# Variants of a minibinder against an HPr domain-containing protein

The target is an HPr domain-containing protein, represented by the sequence: MIEKPVKINLSTGLEARPVAQLVQVASQYNSEIHVKVGEKKVNAKSIMGMMTLGLDAGEEVTLLVNGEDEEDAIHSIEKYLSNQ

The starting binder has the sequence: SKRSERLILEVLILTAELIEAVKKGKASKKDQAKAIEEIVKEAKKMKLKDVKRVLSYFDPNPEDYPDEAKEVVEVLKSKGIAQAKVLEEKGENQ

Here is the predicted structure of the unmutated complex.
């Protein structure tokens, strides 16, 4: 299991379009993937869940990734959030 | 296929944008209805497997979701299932 803080470096933050793209990326992996902000923990493969976070640019989230492809999954998601 | 992935993503983006606008109070009930019609039109062009894939992105855990988002999802599921059933009856399974 990997737990890693990541700062959102997208210019618009995590609005609807980036959220939809992130959900599609996350869904390609078998690992369980959650995004945590404060006490709220949301399934990164759920568009409804991710839309509840309302994250702005520069905010920090914690990625919780657990599975056989956890290293590949967290790398792809972190790269996306860091605008890489 | 690449075309299927782009169509799925476009429907997801349109849906997420509507939900965000509703959450921020930027969409009237009339705007919501019009946007839902556009999303359904795009979804009706999709193959059955792609419709089911889009629907799988809507987690059924409703306590964390705004009520407006729940209504949008229920309408999309209802219309998506109906479109998928029409394609199945025509023997266009893919």
């Amino acid at each position: 299991m990997i737990e890693k803080p990541v700062k959102i470096n997208l210019s618009t933050g995590l609005e609807a379009r980036p959220v939809a793209q992130l959900v599609q990326v996350a869904s390609q992996y078998n690992s369980e993937i959650h995004v945590k902000v404060g006490e709220k923990k949301v399934n990164a493969k759920s568009i409804m869940g991710m839309m509840t976070l309302g994250l702005d640019a520069g905010e920090e989230v914690t990625l919780l990734v657990n599975g056989e492809d956890e290293e590949d999954a967290i790398h792809s998601i972190e790269k996306y959030l860091s605008n890489q | 296929s690449k075309r299927s992935e782009r169509l799925i993503l476009e429907v997801l983006i349109l849906t997420a944008e509507l939900i965000e606008a509703v959450k921020k109070g930027k969409a009237s009930k009339k705007d919501q209805a019009k946007a839902i019609e556009e999303i359904v039109k795009e979804a009706k062009k999709m193959k059955l497997k792609d419709v089911k894939r889009v629907l799988s992105y809507f987690d059924p855990n409703p306590e964390d979701y705004p009520d407006e988002a729940k209504e949008v999802v229920e309408v999309l599921k209802s219309k998506g299932i109906a479109q998928a059933k029409v394609l199945e009856e025509k023997g266009e399974n893919q």

All structures and binding outcomes described here are computed rather than measured.

## Arg53→Lys

Arg53→Lys is predicted to be about equivalent to the starting design, which remains the baseline. Neither side chain at this helix 3 position engages the target steadily. Elsewhere, binder Glu5 loses its hydrogen bond to target Gln24 at no evident cost.

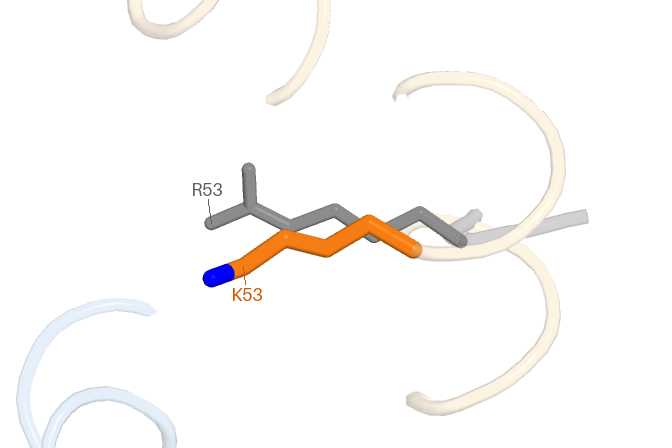
Arg53→Lys, with the old side chain gray and the new one orange; target residues, blue in close-ups, are too distant to appear here. Dashes in these pictures mark polar contacts in a single prediction; only those that persist from model to model count as bonds in the text.

## Ile19→Lys + Asp64→Thr

With Ile19→Lys + Asp64→Thr, the modelled association seems to deteriorate, and the baseline stands. Ile19 in helix 1 rests against target Met48 and Met51, while the loop residue Asp64 only grazes target Thr52. The variant cannot be placed reliably. A charge beside two methionines is a plausible cause, although the edits are not separated.

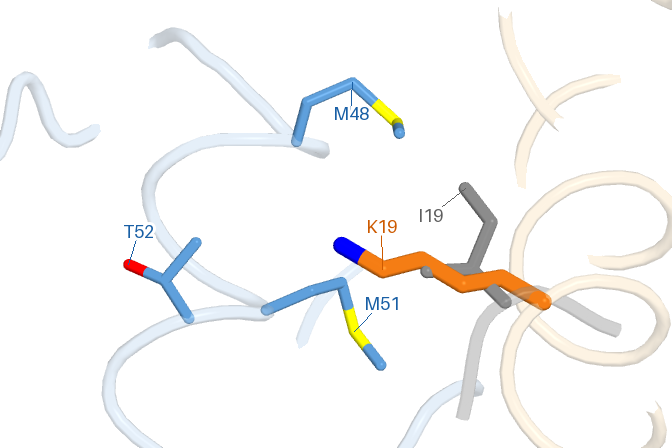
Ile19→Lys with target Met48, Met51 and Thr52.

## Tyr57→Asn + Pro66→Val

In the predictions, Tyr57→Asn + Pro66→Val appears to compromise binding and is dropped. Tyr57 in helix 3 lies against target Val23 and Ser27 and shares a backbone hydrogen bond with target Ile47; Pro66, in a loop, has no stable contact. The variant's pose is uncertain. Small, polar asparagine may cover Val23 poorly, but losing proline could also loosen the loop.

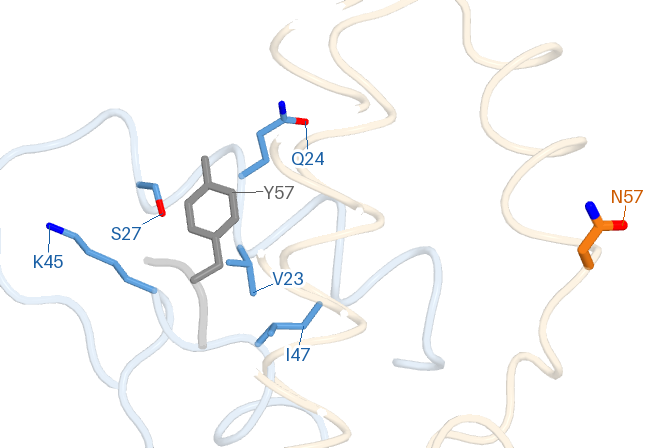
Tyr57→Asn, superimposed on the baseline pose, with target Val23, Ser27 and Ile47.

## Ala16→Met + Glu20→Val

Bearing Ala16→Met + Glu20→Val, the binder is predicted to bind less strongly, so neither edit is kept. In the baseline's helix 1, Ala16 fits against target Ala16 and Ile47, while Glu20 touches target Ala16 and Met51 and hydrogen-bonds to the former's backbone. No dependable pose emerges for the variant. Methionine may crowd the site, and valine's side chain cannot supply that hydrogen bond.

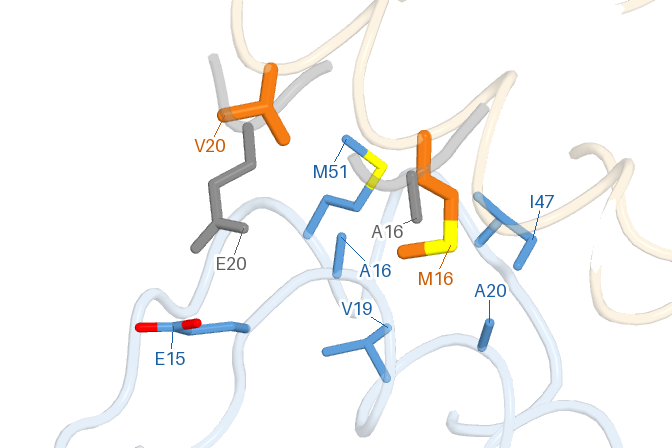
Ala16→Met + Glu20→Val with target Ala16, Ile47 and Met51.

## Tyr57→Leu + Val73→Tyr

Against the baseline, Tyr57→Leu + Val73→Tyr gives far stronger predicted binding, and both edits are carried forward. Leu57 keeps the tyrosine's contacts with target Val23, Ser27 and Ile47 and also reaches target Lys45. In helix 4, Val73 touches target Met48, whereas Tyr73 has no steady partner.

Binder Leu12 now meets target Gln24, and binder Arg53 hydrogen-bonds to target Ser27, although binder Ala16 and Glu20 release target Ile47 and Met51, respectively. Compact, nonpolar leucine may seat the helices better, but this step alone cannot apportion the gain.

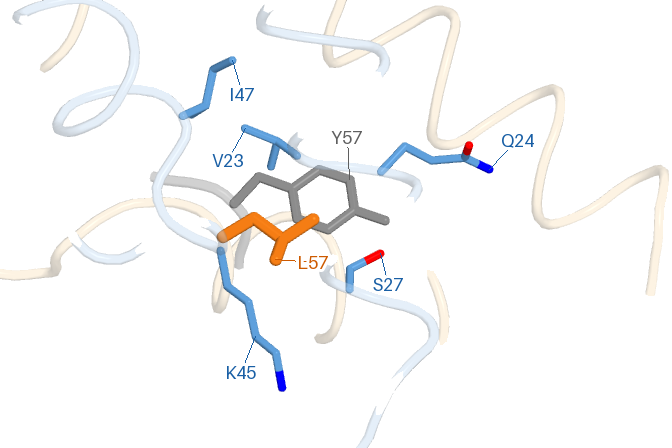
Tyr57→Leu with target Val23, Ser27, Lys45 and Ile47.

## Ile13→Glu + Tyr65→Leu

With Ile13→Glu + Tyr65→Leu, the computed association seems to hold, leaving the baseline unchanged. Ile13 in helix 1 lies against target Arg17 and Ala20. Glutamate retains the Ala20 contact, forms a salt bridge with Arg17 and hydrogen-bonds to target Gln21. Either residue at loop position 65 touches target Met48, while binder Ala16 loses target Met51. The cost of desolvating glutamate may offset its new bonds.

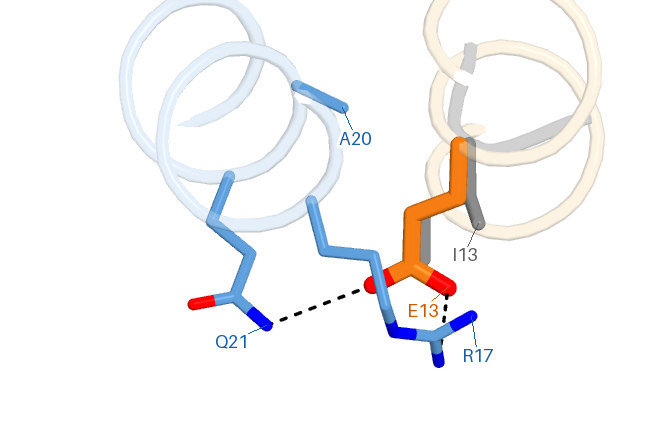
Ile13→Glu with target Arg17, Ala20 and Gln21.

## Arg53→Lys alongside Leu57 and Tyr73

As modelled, Arg53→Lys appears neutral here too and is not retained. Arginine now has a hydrogen bond to target Ser27, which the shorter lysine gives up, and binder Glu5 again loses its bond to target Gln24. Both bonds therefore seem dispensable, perhaps because water can replace them.

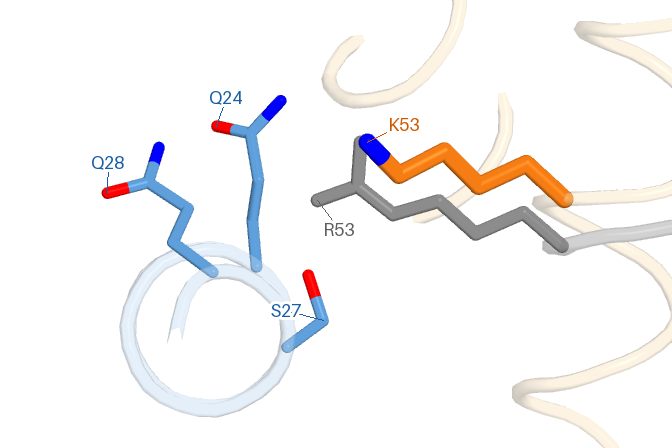
Arg53→Lys with target Gln24, Ser27 and Gln28.

## Asp59→Gly

Bearing Asp59→Gly, the binder is expected to bind more strongly and becomes the baseline. The loop aspartate hydrogen-bonds to target Ser46, which glycine scarcely reaches. However, neighbouring binder Phe58 gains a backbone hydrogen bond to Ser46 while leaving target Ile47, and binder Ala16 regains contact with Ile47. Glycine's conformational freedom may let the main chain settle more favorably against the target.

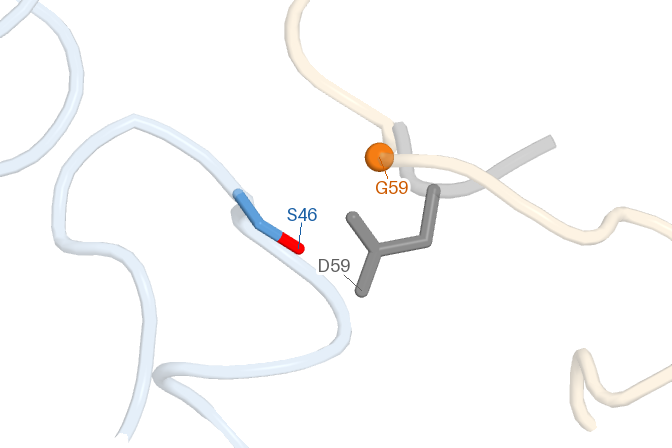
Asp59→Gly with target Ser46.

## Ala16→Tyr

Relative to the baseline, Ala16→Tyr gives weaker predicted binding and is discarded. The tyrosine keeps alanine's contacts with target Ala16, Ile47 and Met51 and adds target Glu15 and Val19. Other contacts appear along helix 1, including a salt bridge from binder Glu10 to target Arg17. Yet binder Leu9 and Leu12 lose target Gln24, and binder Ile13 loses target Ala20. The ring probably displaces the helix, at a cost the new contacts do not repay.

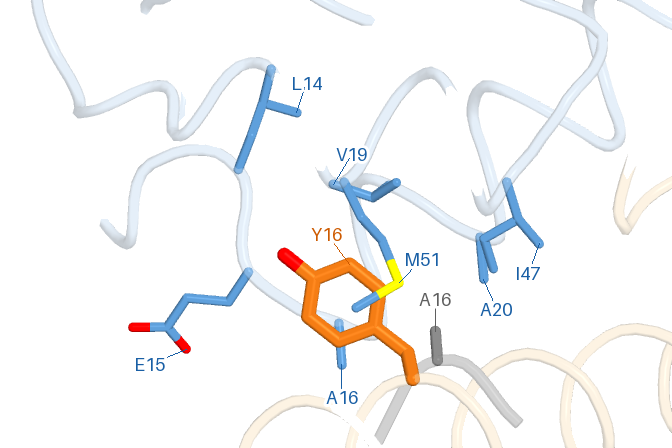
Ala16→Tyr with target Glu15, Ala16, Val19, Ile47 and Met51.

## Pro66→Tyr

With Pro66→Tyr, the modelled association seems to worsen, so proline stays. Proline brushes target Met48, and tyrosine extends that marginal contact to target Met51 and Thr52, while binder Phe58 regains target Ile47. These contacts do not explain the decline; proline's rigidity may help to shape the loop.

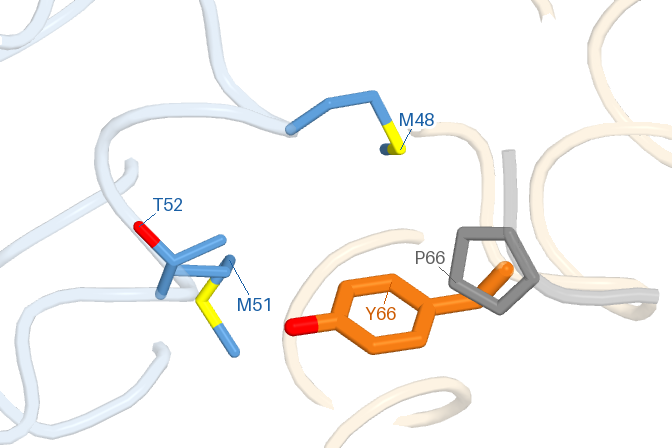
Pro66→Tyr with target Met48, Met51 and Thr52.

## Arg53→Lys + Tyr73→Val

By computation, Arg53→Lys + Tyr73→Val appears neutral, and the baseline is retained. Like arginine, Lys53 hydrogen-bonds to target Ser27, here through the target's backbone. Neither residue at binder position 73 makes a lasting contact. Since valine returns without evident penalty, the earlier large gain most likely comes from Leu57.

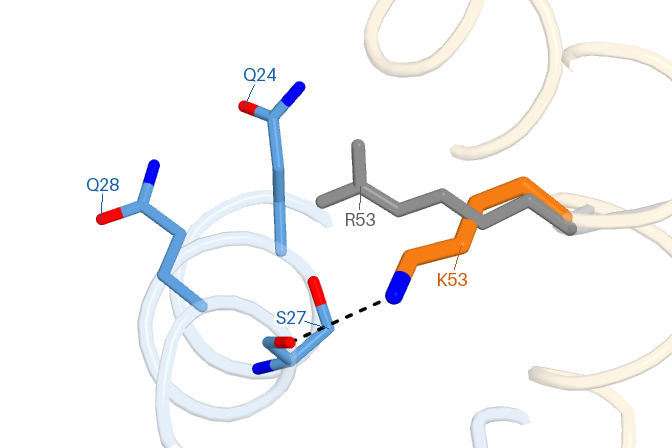
Arg53→Lys beside target Gln24, Ser27 and Gln28.

## Glu20→Gln + Ala69→Ser

Carrying Glu20→Gln + Ala69→Ser, the binder is predicted to bind less strongly, and the pair is set aside. Glutamine removes a negative charge near target Glu15 and preserves both the packing against target Ala16 and the hydrogen bond to its backbone. Ser69 in helix 4 touches target Met48, as alanine does. The contacts thus offer no clear explanation. A neutral amide may accept the hydrogen bond less well, or a hydroxyl may suit methionine poorly.

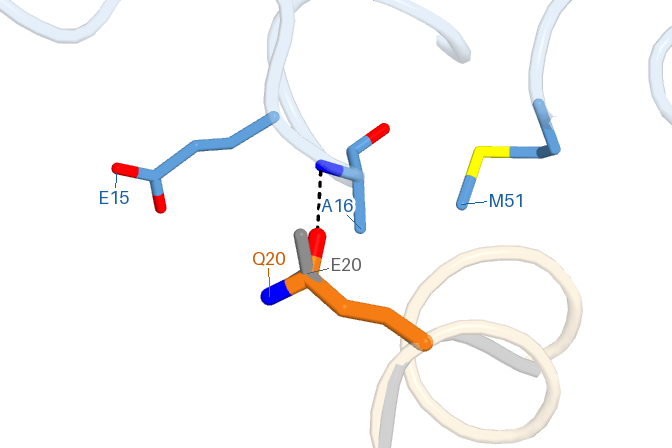
Glu20→Gln with target Glu15, Ala16 and Met51.

## Leu9→Tyr

Compared with the baseline, Leu9→Tyr is computed to bind more weakly and is not adopted. Both side chains lie against target Gln21 and Gln24, so the contacts leave the loss unexplained. The larger, rigid ring may fit less comfortably between helix 1 and these glutamines.

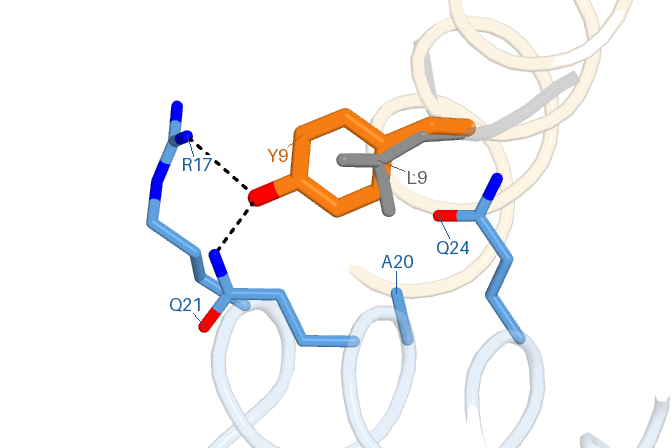
Leu9→Tyr with target Arg17, Ala20, Gln21 and Gln24.

## Leu12→Phe + Ala16→Leu

With Leu12→Phe + Ala16→Leu, the predicted association seems to deteriorate sharply, and the baseline stands. Before the edits, Leu12 contacts target Gln24 and Ile47, and binder Ala16 contacts target Ala16, Ile47 and Met51. The variant has no trustworthy placement. Enlarging residues on adjacent helical turns may overfill the space around Ile47, consistent with the other bulky replacements at position 16, although either edit could be responsible.

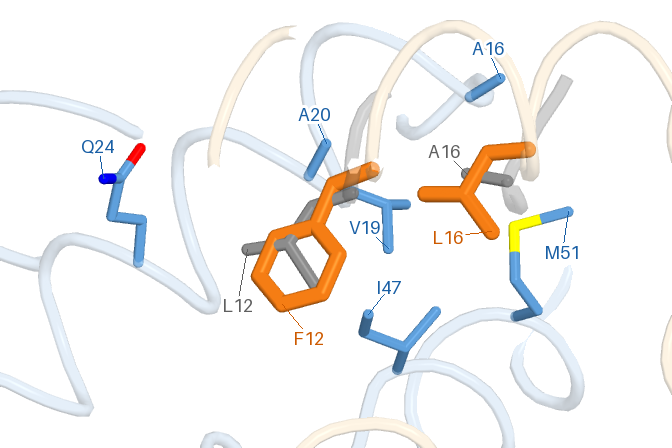
Leu12→Phe + Ala16→Leu with target Ala16, Gln24, Ile47 and Met51.

## Asp67→Glu

In the model, Asp67→Glu appears to leave binding unchanged, and aspartate is kept. The edit lengthens a helix 4 side chain without altering its charge, and neither form engages the target consistently.

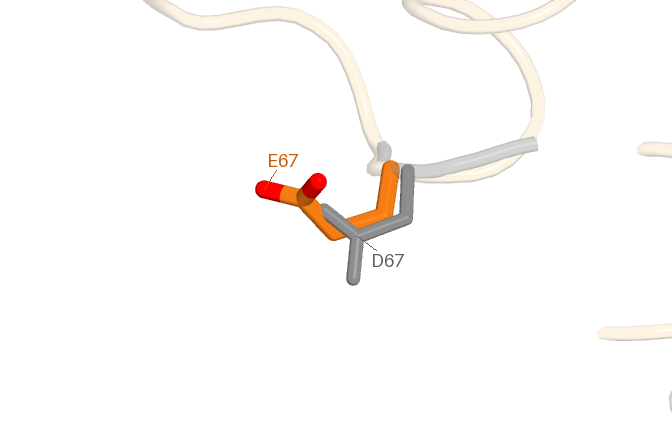
Asp67→Glu, with no target residue near enough to be drawn.

## Phe58→Leu

Bearing Phe58→Leu, the binder is predicted to bind more strongly, and the edit is adopted. Phe58 in helix 3 rests on target Met48 and makes a backbone hydrogen bond to target Ser46. Leu58 instead pairs its backbone with that of Met48, next to the bond between binder Leu57 and target Ile47. The smaller side chain may permit this short, strand-like pairing, which seems to outweigh binder Ala16 losing target Ile47 and Met51.

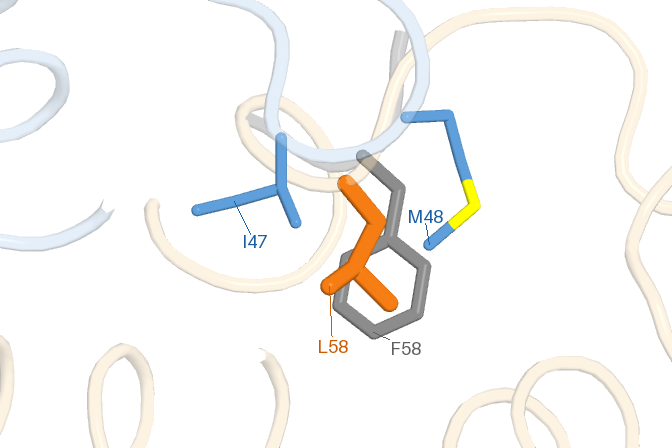
Phe58→Leu with target Ile47 and Met48.

## Tyr57→Leu + Phe58→Leu + Asp59→Gly + Val73→Tyr

The best design of the series combines these edits. Its interface is modelled with confidence, and its predicted binding is far better than that of the starting design.

Its sequence is: SKRSERLILEVLILTAELIEAVKKGKASKKDQAKAIEEIVKEAKKMKLKDVKRVLSLLGPNPEDYPDEAKEVYEVLKSKGIAQAKVLEEKGENQ

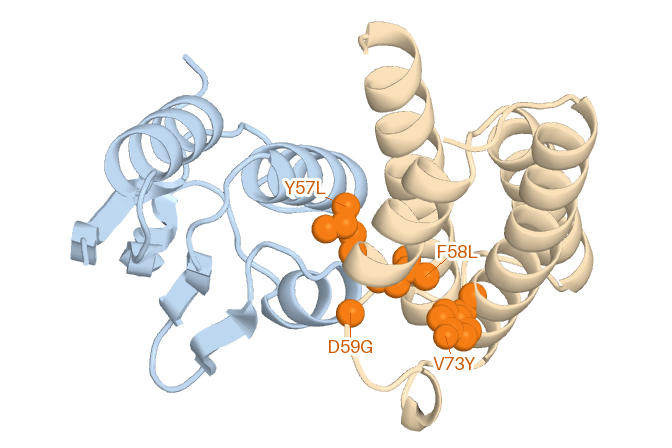
The final complex, with the target pale blue, the binder pale orange and the side chains that differ from the start as orange spheres.

## What the target wants from a binder

The predictions favor leucines at binder positions 57 and 58, followed by glycine at 59. Leu57 covers target Val23, Ser27 and Lys45, and the two leucines hydrogen-bond through their main chain to that of target Ile47 and Met48. Aliphatic side chains fare better here than the original aromatic ones.

Along helix 1, the favored design holds Leu9, Leu12 and Ile13 against the target helix spanning Arg17 to Gln24, with a small alanine at binder position 16 and Glu20 bonding to the backbone of target Ala16. Binder Glu17 forms a salt bridge with target Arg17, though its contribution is untested. Binder Ile19, Tyr65 and Ala69 provide nonpolar surface around target Met48, and proline is preferred to tyrosine at binder position 66.

The predictions disfavor bulk at binder position 16 and tyrosine at 9. Less certainly, because the evidence comes from paired edits, they disfavor phenylalanine at 12, lysine at 19, replacement of Glu20, and small polar residues at 57 or 69. Positions 53, 67 and 73 tolerate the alternatives tried. Overall, a close backbone fit appears to matter more to this target than additional side-chain contacts.